# Shaping a minibinder against a DUF305 domain-containing protein

The target is a DUF305 domain-containing protein, or one domain of it: MSRIRTTLMLTGALATAITLAGCSSGSGSMSGMDHGSSSTAAPSNAEAGNFNDQDVMFAQMMTAHHQQAIEMSDMLLAKTGVDDNVTQFAEKIKAAQQPEIETMTGWLESWGESTDSMSGMDHGSDGMMSDDDMNALEQADGASAGKLFLEQMIQHHQGAIDMAQTEVDSGENPDAVALAKKIVTDQTAEIAEMQTMLASL

The starting binder has 73 residues: DALPGETPEERRQRLERMPLYNMGRAMRNFVRQLEDMRRKGASGEEIAELIAAYAPIFATMMKALYILEFKGQ

Predicted complex (target, then binder):
């Protein structure tokens, strides 16, 4: 029953309390918005009035994350001898992620935030490929490049899912939270597909 | 490619363990979302939609787990 979830709810309740970040950036300042006239909310209008620092970080980091996925996919698609299922999947990734980059970049512009995708944040836990990883993919021949691509992209997707789950937990912008939920589900499905392809290679 | 210094057997073992780990992460995320929906009073229809989205994902991951871990003897 509901009592079984008490320990898990403690982690969820902390996410709710963490909206003090909204407080540090503006609950008191939002009281100033009750004037209706003095706030800077007028630019960007409805979209700008409902976002927090987590939404900005998600959009910035996930944009960079998606850009690397497209770069990895382009490297693979430039090779010959790659399994057709893997190349078709790389095309699927590009087709799905390019519109999401456009969406997130549009939010950053409407929020008045930098669209530069890389901040100085810790990259080790976000699943991003290192320069060495990208060089290894570039150097791989078609016979082994497909396997390497799938292995790297699975790790890359795991990082995206983790970032998206943090946005679901702590973001305030409804559109960003909705995209994050979609990313968790869609990229989990894509990991399952990539594992199936690895098993058949 | 194998990792630096990785033997063919070590590579095989690494690949076979990935499906179990990923399935565990997917299950954890499903449970987190389901519990959040219940806490927020989500309808039975909304919950059913989440279940319907994850069911084929778990089925696919279980098939991959079987092929990678058990069939590759």
């Amino acid at each position: 029953m509901s009592r079984i979830r008490t320990t898990l709810m403690l982690t969820g309740a902390l996410a709710t309390a963490i909206t003090l970040a909204g407080c540090s950036s503006g609950s008191g300042s939002m009281s100033g918005m009750d004037h209706g006239s003095s706030s800077t909310a007028a630019p960007s209008n409805a979209e700008a009035g409902n976002f927090n620092d987590q939404d900005v970080m998600f959009a910035q980091m996930m944009t960079a994350h998606h850009q690397q996925a497209i770069e990895m996919s382009d490297m693979l698609l430039a090779k010959t001898g790659v399994d057709d299922n893997v190349t078709q999947f790389a095309e699927k990734i590009k087709a799905a992620q390019q519109p999401e980059i456009e969406t997130m970049t549009g939010w950053l512009e409407s929020w008045g935030e930098s669209t530069d995708s890389m901040s100085g944040m810790d990259h080790g836990s976000d699943g991003m490929m290192s320069d060495d990883d990208m060089n290894a993919l570039e150097q791989a021949d078609g016979a082994s490049a497909g396997k390497l691509f799938l292995e790297q992209m699975i790790q890359h997707h795991q990082g995206a899912i983790d970032m998206a789950q943090t946005e679901v937990d702590s973001g305030e912008n409804p559109d960003a939270v909705a995209l994050a939920k979609k990313i968790v589900t869609d990229q989990t499905a894509e990991i399952a597909e990539m594992q199936t392809m690895l098993a058949s290679l | 490619d194998a990792l630096p210094g990785e033997t063919p057997e070590e590579r095989r073992q690494r690949l076979e363990r990935m499906p179990l780990y990923n399935m565990g992460r997917a299950m954890r995320n499903f449970v987190r979302q389901l519990e959040d929906m219940r806490r927020k009073g989500a309808s039975g229809e909304e919950i059913a939609e989440l279940i319907a989205a994850y069911a084929p994902i778990f089925a696919t991951m279980m098939k991959a787990l079987y092929i990678l871990e058990f069939k590759g003897q």

The site is a largely helical surface running from target Lys147 to Leu201. The binder's first helix passes the target's charged Lys147 and Glu151, then Ile154, Gln158 and Asp162. Its second helix lies along target Thr188, Ala189, Ala192 and Ala199, and both helices meet target Gln195.

Every structure and outcome here is a computed prediction, with nothing measured in a laboratory. Each trial makes one or more substitutions in the running best, which at first is the starting binder.

## Along the binder's helices

In the binder, Ala26 grazes target Thr188, Ala64 rests against target Gln195, and Glu35 has no lasting partner. If Ala26Ser, Glu35Asp and Ala64Asn were adopted, would they be worth keeping? No, predicted binding declines sharply, and the start remains the running best.

The variant cannot be placed reliably on the target, so its contacts are unknown. Larger, polar side chains may fit poorly where the alanines face the target, but no single substitution can be blamed.

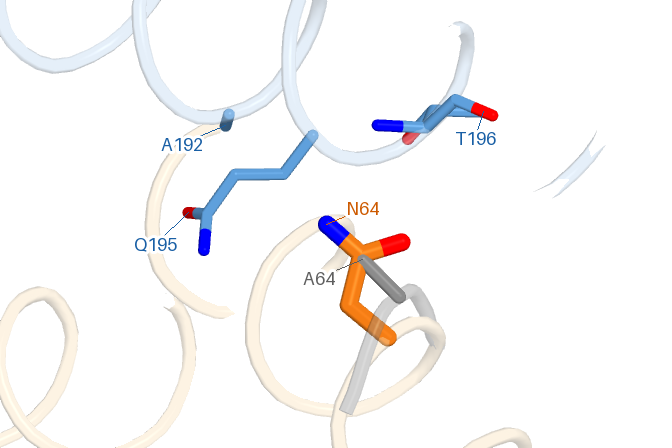
Ala64Asn near target Ala192, Gln195 and Thr196, with the old side chain gray, the new one orange and target residues blue. Each close-up shows one of several predicted models, with close polar atoms joined by dashes; only those that persist from model to model count as bonds in the text.

Binder Asp1 brushes target Ser144, Leu148 and Glu151, while binder Arg11 forms a salt bridge with that glutamate but sits near the target's positive Lys147. What happens with Asp1Ser and Arg11Glu? Predicted binding improves, and this becomes the running best.

Ser1 makes only light contacts, and Glu11 trades one like-charged neighbor for another, target Glu151. The binder shifts, however, bringing its Thr60 and Lys63 to target Thr196 and its Lys71 to the backbone of target Ala199. The gain may come from this new seating, with neither substitution separately responsible as far as we can tell.

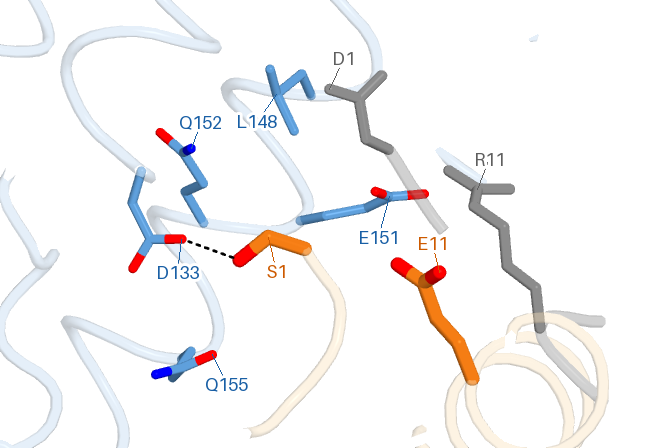
Asp1Ser and Arg11Glu with target Asp133, Leu148, Glu151, Gln152 and Gln155.

Pro19, in the binder's first helix, lies against target Gln195. Does Pro19Thr send binding up, down or leave it flat? Up, by a large predicted margin, and the substitution is carried forward.

Thr19 touches the same glutamine, but the binder settles differently: its Glu11 pairs with target Lys147, its Arg14 with target Glu151, and its Leu15 moves onto target Leu198. Proline restricts the backbone and lacks the amide hydrogen used in helical bonding, so replacing it plausibly lets the helix fit better.

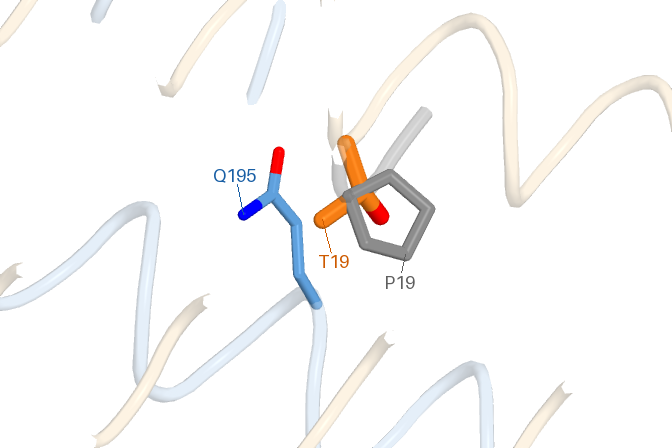
Pro19Thr beside target Gln195.

Binder Arg32 touches target Gln165 and forms a salt bridge with target Asp169, whereas binder Ile51 and Leu65 make no regular contact. Would Arg32Leu, Ile51Met and Leu65Val be worth keeping? Not especially; predicted binding barely changes, and they are set aside.

Leu32 still meets the glutamine but cannot form the salt bridge, and the other two remain unengaged. Hydrogen bonds rearrange elsewhere, so the bridge is either dispensable or compensated.

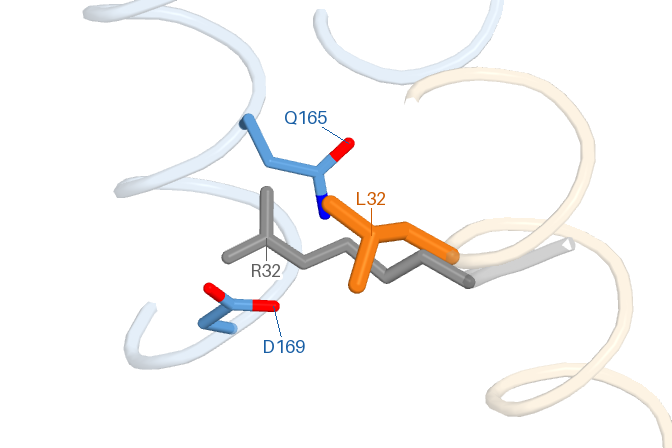
Arg32Leu with target Gln165 and Asp169.

Binder Tyr21 just reaches target Gln158. What happens if we go with Tyr21Ser? Nothing really; modelled binding is roughly unchanged, and the running best stands.

Serine loses that touch, and a few nearby contacts slip as well. The aromatic ring appears to contribute little here.

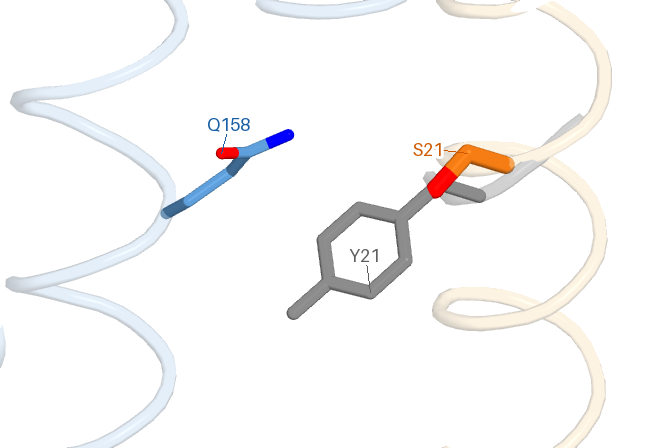
Tyr21Ser near target Gln158.

Binder Arg38 has no consistent partner on the target. Up, down or flat: how does Arg38Leu affect binding? Flat, in the prediction, so arginine stays for now.

Leucine finds no partner either, which probably explains why losing the charge matters so little.

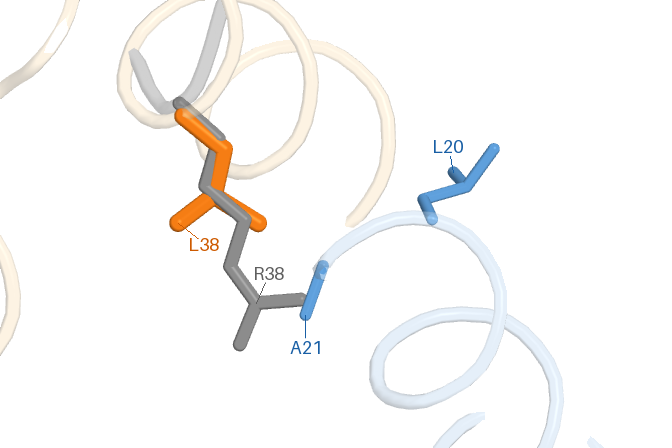
Arg38Leu with target Leu20 and Ala21.

## The second helix and the approach to the turn

Binder Met61 sits against target Ala192 and binder Ala64 against target Gln195, while binder Tyr66 stays out of contact. Would Met61Trp, Ala64His and Tyr66Trp be worth adopting? No, predicted binding falls steeply, and they are dropped.

Trp61 spreads over target Thr188, Ile191 and Ala192 and hydrogen-bonds to target Gln195. His64 meets target Ala199, and Trp66 remains free. Yet the binder shifts and loses its salt bridge to target Lys147. The added bulk may gain local contacts at the expense of the overall fit.

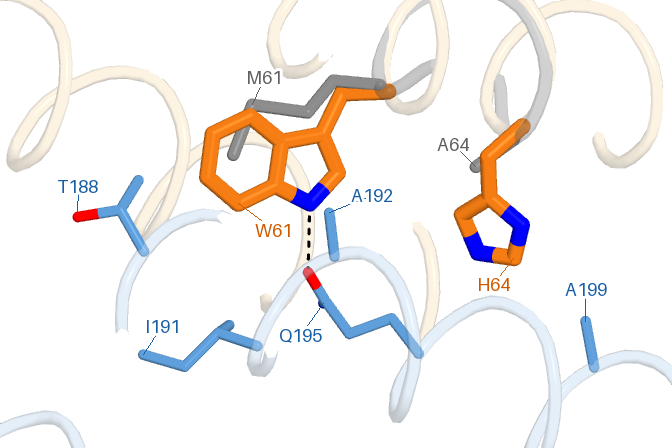
Met61Trp and Ala64His with target Thr188, Ile191, Ala192, Gln195 and Ala199.

Neither binder Arg38 nor Ala42, in the loop between the helices, holds on to the target. What happens with Arg38Leu and Ala42Ser together? Predicted binding stays about level, and the pair is not kept.

Both new side chains also lack steady partners, suggesting that this corner of the binder has little say in the interface.

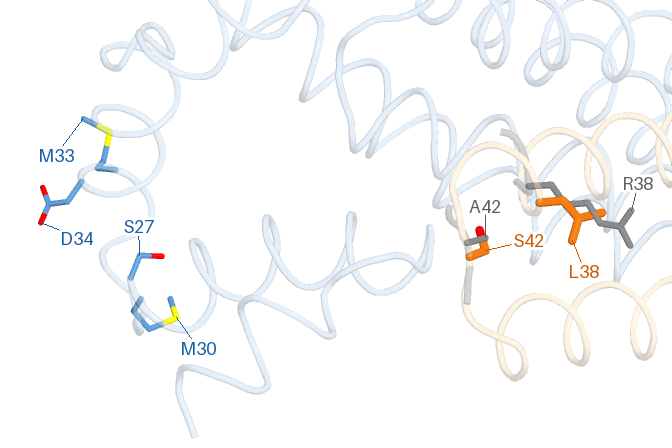
Arg38Leu and Ala42Ser with target Ser27, Met30, Met33 and Asp34.

Binder Asn29 leans on target Val184. Is binding up, down or flat with Asn29Asp? The prediction is flat, leaving the running best in place.

Aspartate is similar in size and keeps the contact. A valine side chain offers neither residue a hydrogen bond, so there may be little to choose between them.

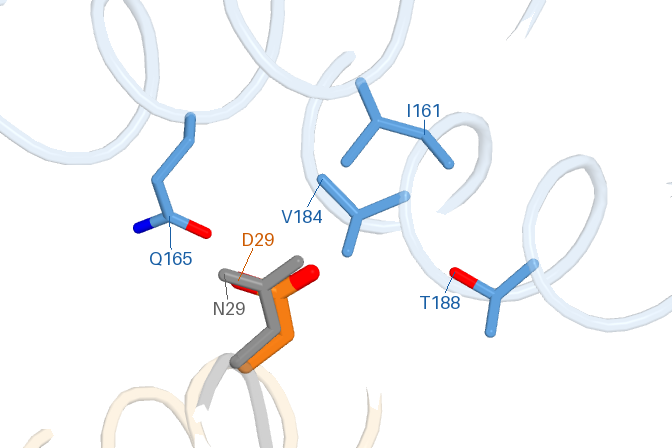
Asn29Asp among target Ile161, Gln165, Val184 and Thr188.

With binder Asn29 still against target Val184, and binder Arg38 and Phe70 unengaged, would Asn29Ala, Arg38Leu and Phe70Gln be worth keeping? Yes, predicted binding improves, and all three enter the running best.

Ala29 only skims the valine, and Leu38 and Gln70 make no regular contact. As the binder shifts, its Gln33 and Tyr54 gain hydrogen bonds to target Thr185, and its Thr19 replaces its Asn22 in bonding to target Gln195. The salt bridge to target Asp169 is lost. A small, helix-favoring alanine may permit this seating, but although Arg38Leu alone is neutral, Phe70Gln could share the credit.

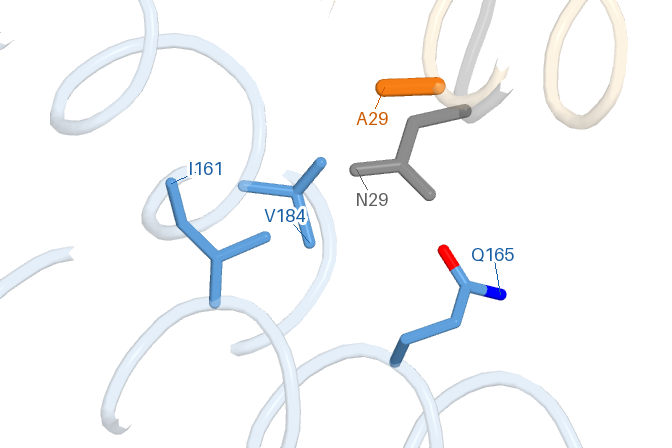
Asn29Ala with target Ile161, Gln165 and Val184.

## Around target Thr185

Binder Glu11 pairs with target Lys147 while lying near target Glu151, and binder Tyr54 both touches and hydrogen-bonds to target Thr185. What happens with Glu11Arg and Tyr54Trp? Very little; computed binding is much the same, so neither is retained.

Arg11 pairs with the glutamate and lies near the lysine, again mixing attraction with repulsion. Trp54 loses the hydrogen bond but covers target Thr185 and Thr188. Unless the substitutions offset each other, either charge serves at position 11 and either ring at 54.

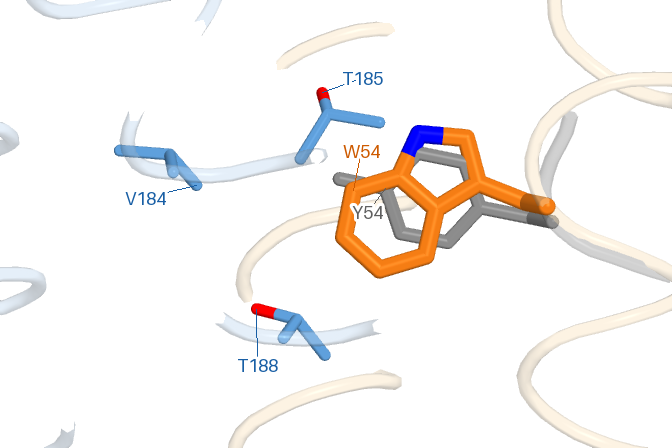
Tyr54Trp beside target Val184, Thr185 and Thr188.

Binder Tyr21 brushes target Gln158, and binder Ala53 brushes target Thr185, the partner of binder Tyr54. Up, down or flat for Tyr21Glu, Ala53Gly and Tyr54Arg? Far down, by prediction, and the running best is unchanged.

Glu21 and Gly53 lose contact. Arg54 still touches and bonds to the threonine, though binder Gln33 loses its own bond there. A hydrogen bond from position 54 is apparently not enough: the missing ring may matter, and glycine may also loosen the helix.

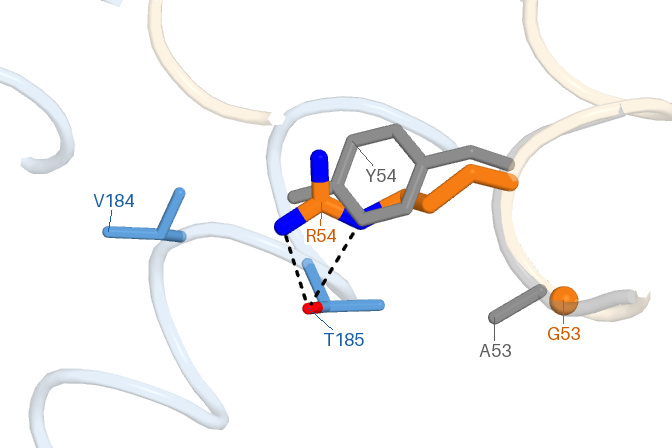
Tyr54Arg and Ala53Gly near target Val184 and Thr185.

Binder Arg32 meets target Gln165, binder Tyr54 holds target Thr185, and binder Ile57 nestles against target Thr188 and Ala189. Would Arg32Gln, Tyr54Gln and Ile57Trp be worth keeping? No, binding is predicted to decline greatly, and all are discarded.

Neither new glutamine keeps its contact, while Trp57 touches the same residues as isoleucine. Since position 32 tolerates leucine, the likelier causes are the lost ring at 54 and the extra bulk at 57.

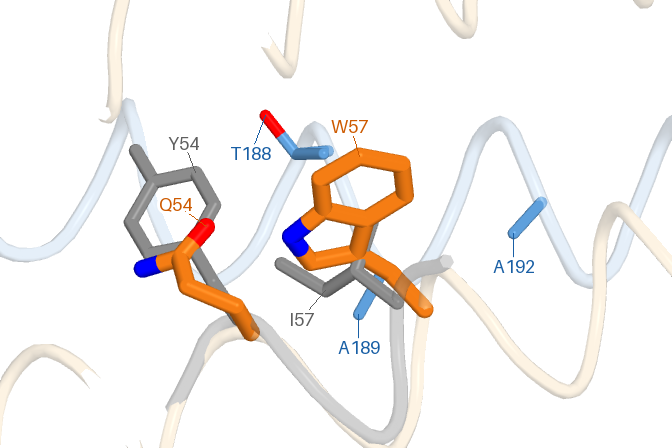
Ile57Trp and Tyr54Gln with target Thr188, Ala189 and Ala192.

## The flanks and the middle of the interface

Binder Tyr21 still makes its glancing contact with target Gln158. What happens if we go with Tyr21Asp alone? Predicted binding is roughly unchanged, and tyrosine stays.

Aspartate keeps the light touch, although binder Arg25 loses its hydrogen bond to that glutamine's backbone. With a negative charge tolerated here, the earlier drop involving Tyr21Glu more probably comes from positions 53 or 54.

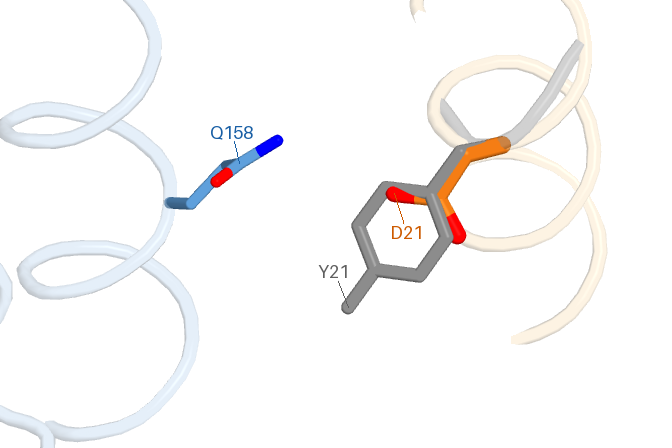
Tyr21Asp beside target Gln158.

Binder Ile67 rests on target Ala199. Does Ile67Gln move binding up, down or not at all? It comes out flat in the prediction and is not carried forward.

Glutamine only grazes target Thr196 and Ala199, and binder Lys63 loses its contact with that threonine. Close hydrophobic contact seems optional at this position near the helix end.

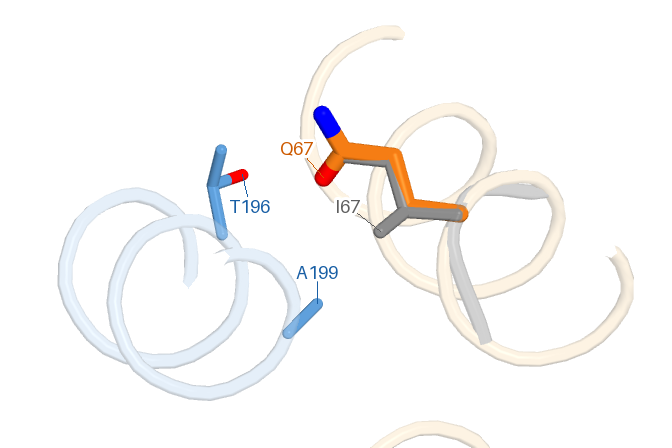
Ile67Gln with target Thr196 and Ala199.

Binder Arg14 forms a salt bridge with target Glu151, and binder Tyr21 lightly meets target Gln158. Would Arg14Ala and Tyr21Gln be worth adopting? No, predicted binding declines, so the running best holds.

Neither new residue keeps a target contact, and binder Arg25 loses its salt bridge to target Asp162 and its bond to the backbone of target Gln158. Because position 21 accepts serine and aspartate, removing Arg14 is the more likely cause.

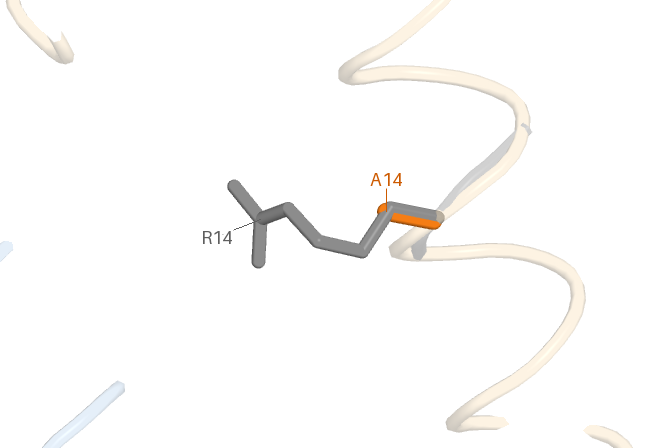
Arg14Ala, with no target residue close enough to be drawn.

Binder Arg14 pairs with target Glu151, binder Tyr54 bonds to target Thr185, and binder Ala64 tucks against target Gln195 and Thr196. What happens with Arg14Lys, Tyr54Ile and Ala64Leu? Modelled binding gets much weaker, and none is kept.

Lys14 preserves the salt bridge, but Ile54 loses the threonine, as does the hydrogen bond from binder Gln33. Leu64 puts a larger side chain against the same neighbors. Loss of the ring, crowding at 64, or both could account for the drop.

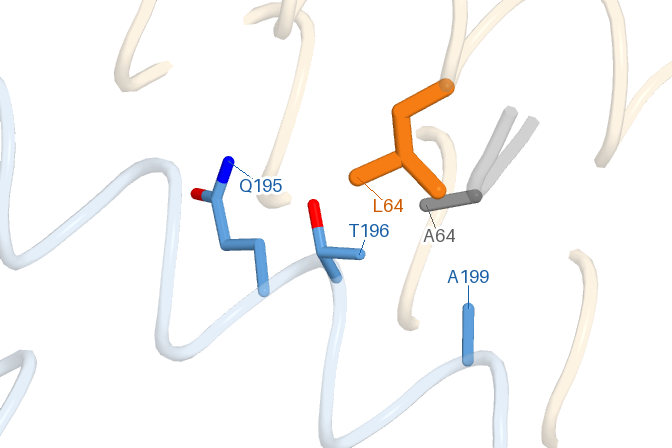
Ala64Leu with target Gln195, Thr196 and Ala199.

Binder Ala26 skims target Thr188, binder Ile57 lies on target Thr188 and Ala189, and binder Lys71 bonds to the backbone of target Ala199 and Leu201. Up, down or flat with Ala26Leu, Ile57Val and Lys71Arg? Down, by a large predicted margin, so the running best stays.

Leu26 now presses on target Thr188, Val57 keeps the same partners, and Arg71 bonds only to the alanine. Binder Gln33 and Tyr54 both lose their bonds to target Thr185. Leucine may wedge this region apart, though the trial does not isolate it.

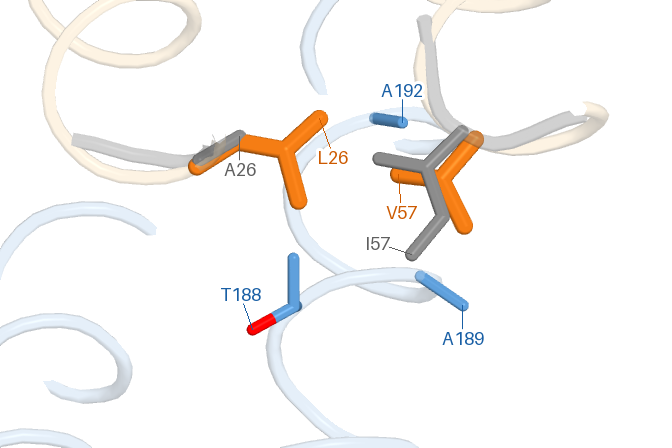
Ile57Val and Ala26Leu with target Thr188, Ala189 and Ala192.

## The whole interface

The overall best design comes from the tenth trial: SALPGETPEEERQRLERMTLYNMGRAMRAFVRQLEDMLRKGASGEEIAELIAAYAPIFATMMKALYILEQKGQ

It carries Asp1Ser, Arg11Glu, Pro19Thr, Asn29Ala, Arg38Leu and Phe70Gln. Its interface is confidently modelled, and its predicted binding is far better than that of the start.

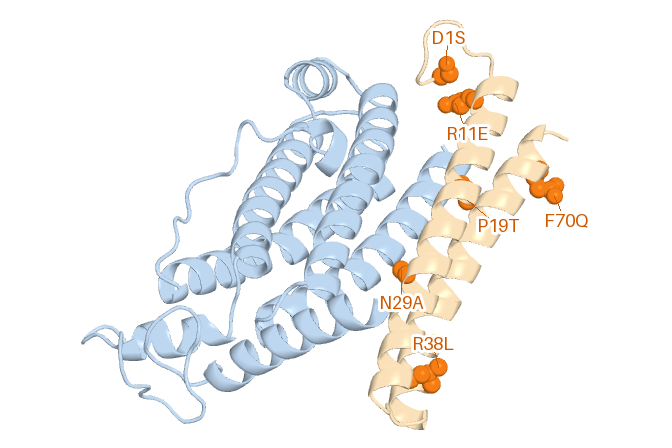
The final complex, with the target pale blue, the binder pale orange and side chains that differ from the start as orange spheres.

On the binder's first helix, the predictions favor threonine over proline at 19, beside target Gln195, the only gain traced to a single substitution. They also favor a positive side chain at 14 for target Glu151. The best design keeps Leu15 and Met18 against target Leu198 and Ile154, and Asn22 and Arg25 bonded to target Gln158 and Asp162, though no trial varies these.

On the second helix, the predictions favor an aromatic ring at 54 against target Thr185, isoleucine at 57 and methionine at 61 over the target's small side chains, and alanine at 64, as at 26 on the first helix. These preferences are inferred from grouped substitutions. Binder positions 21, 38 and 67 look permissive, and 11 seems to accept either charge. What the predictions advise avoiding is a nonaromatic residue at 54, loss of the charge at 14, and extra bulk at 26, 57, 61 or 64, where the binder already lies close to the target.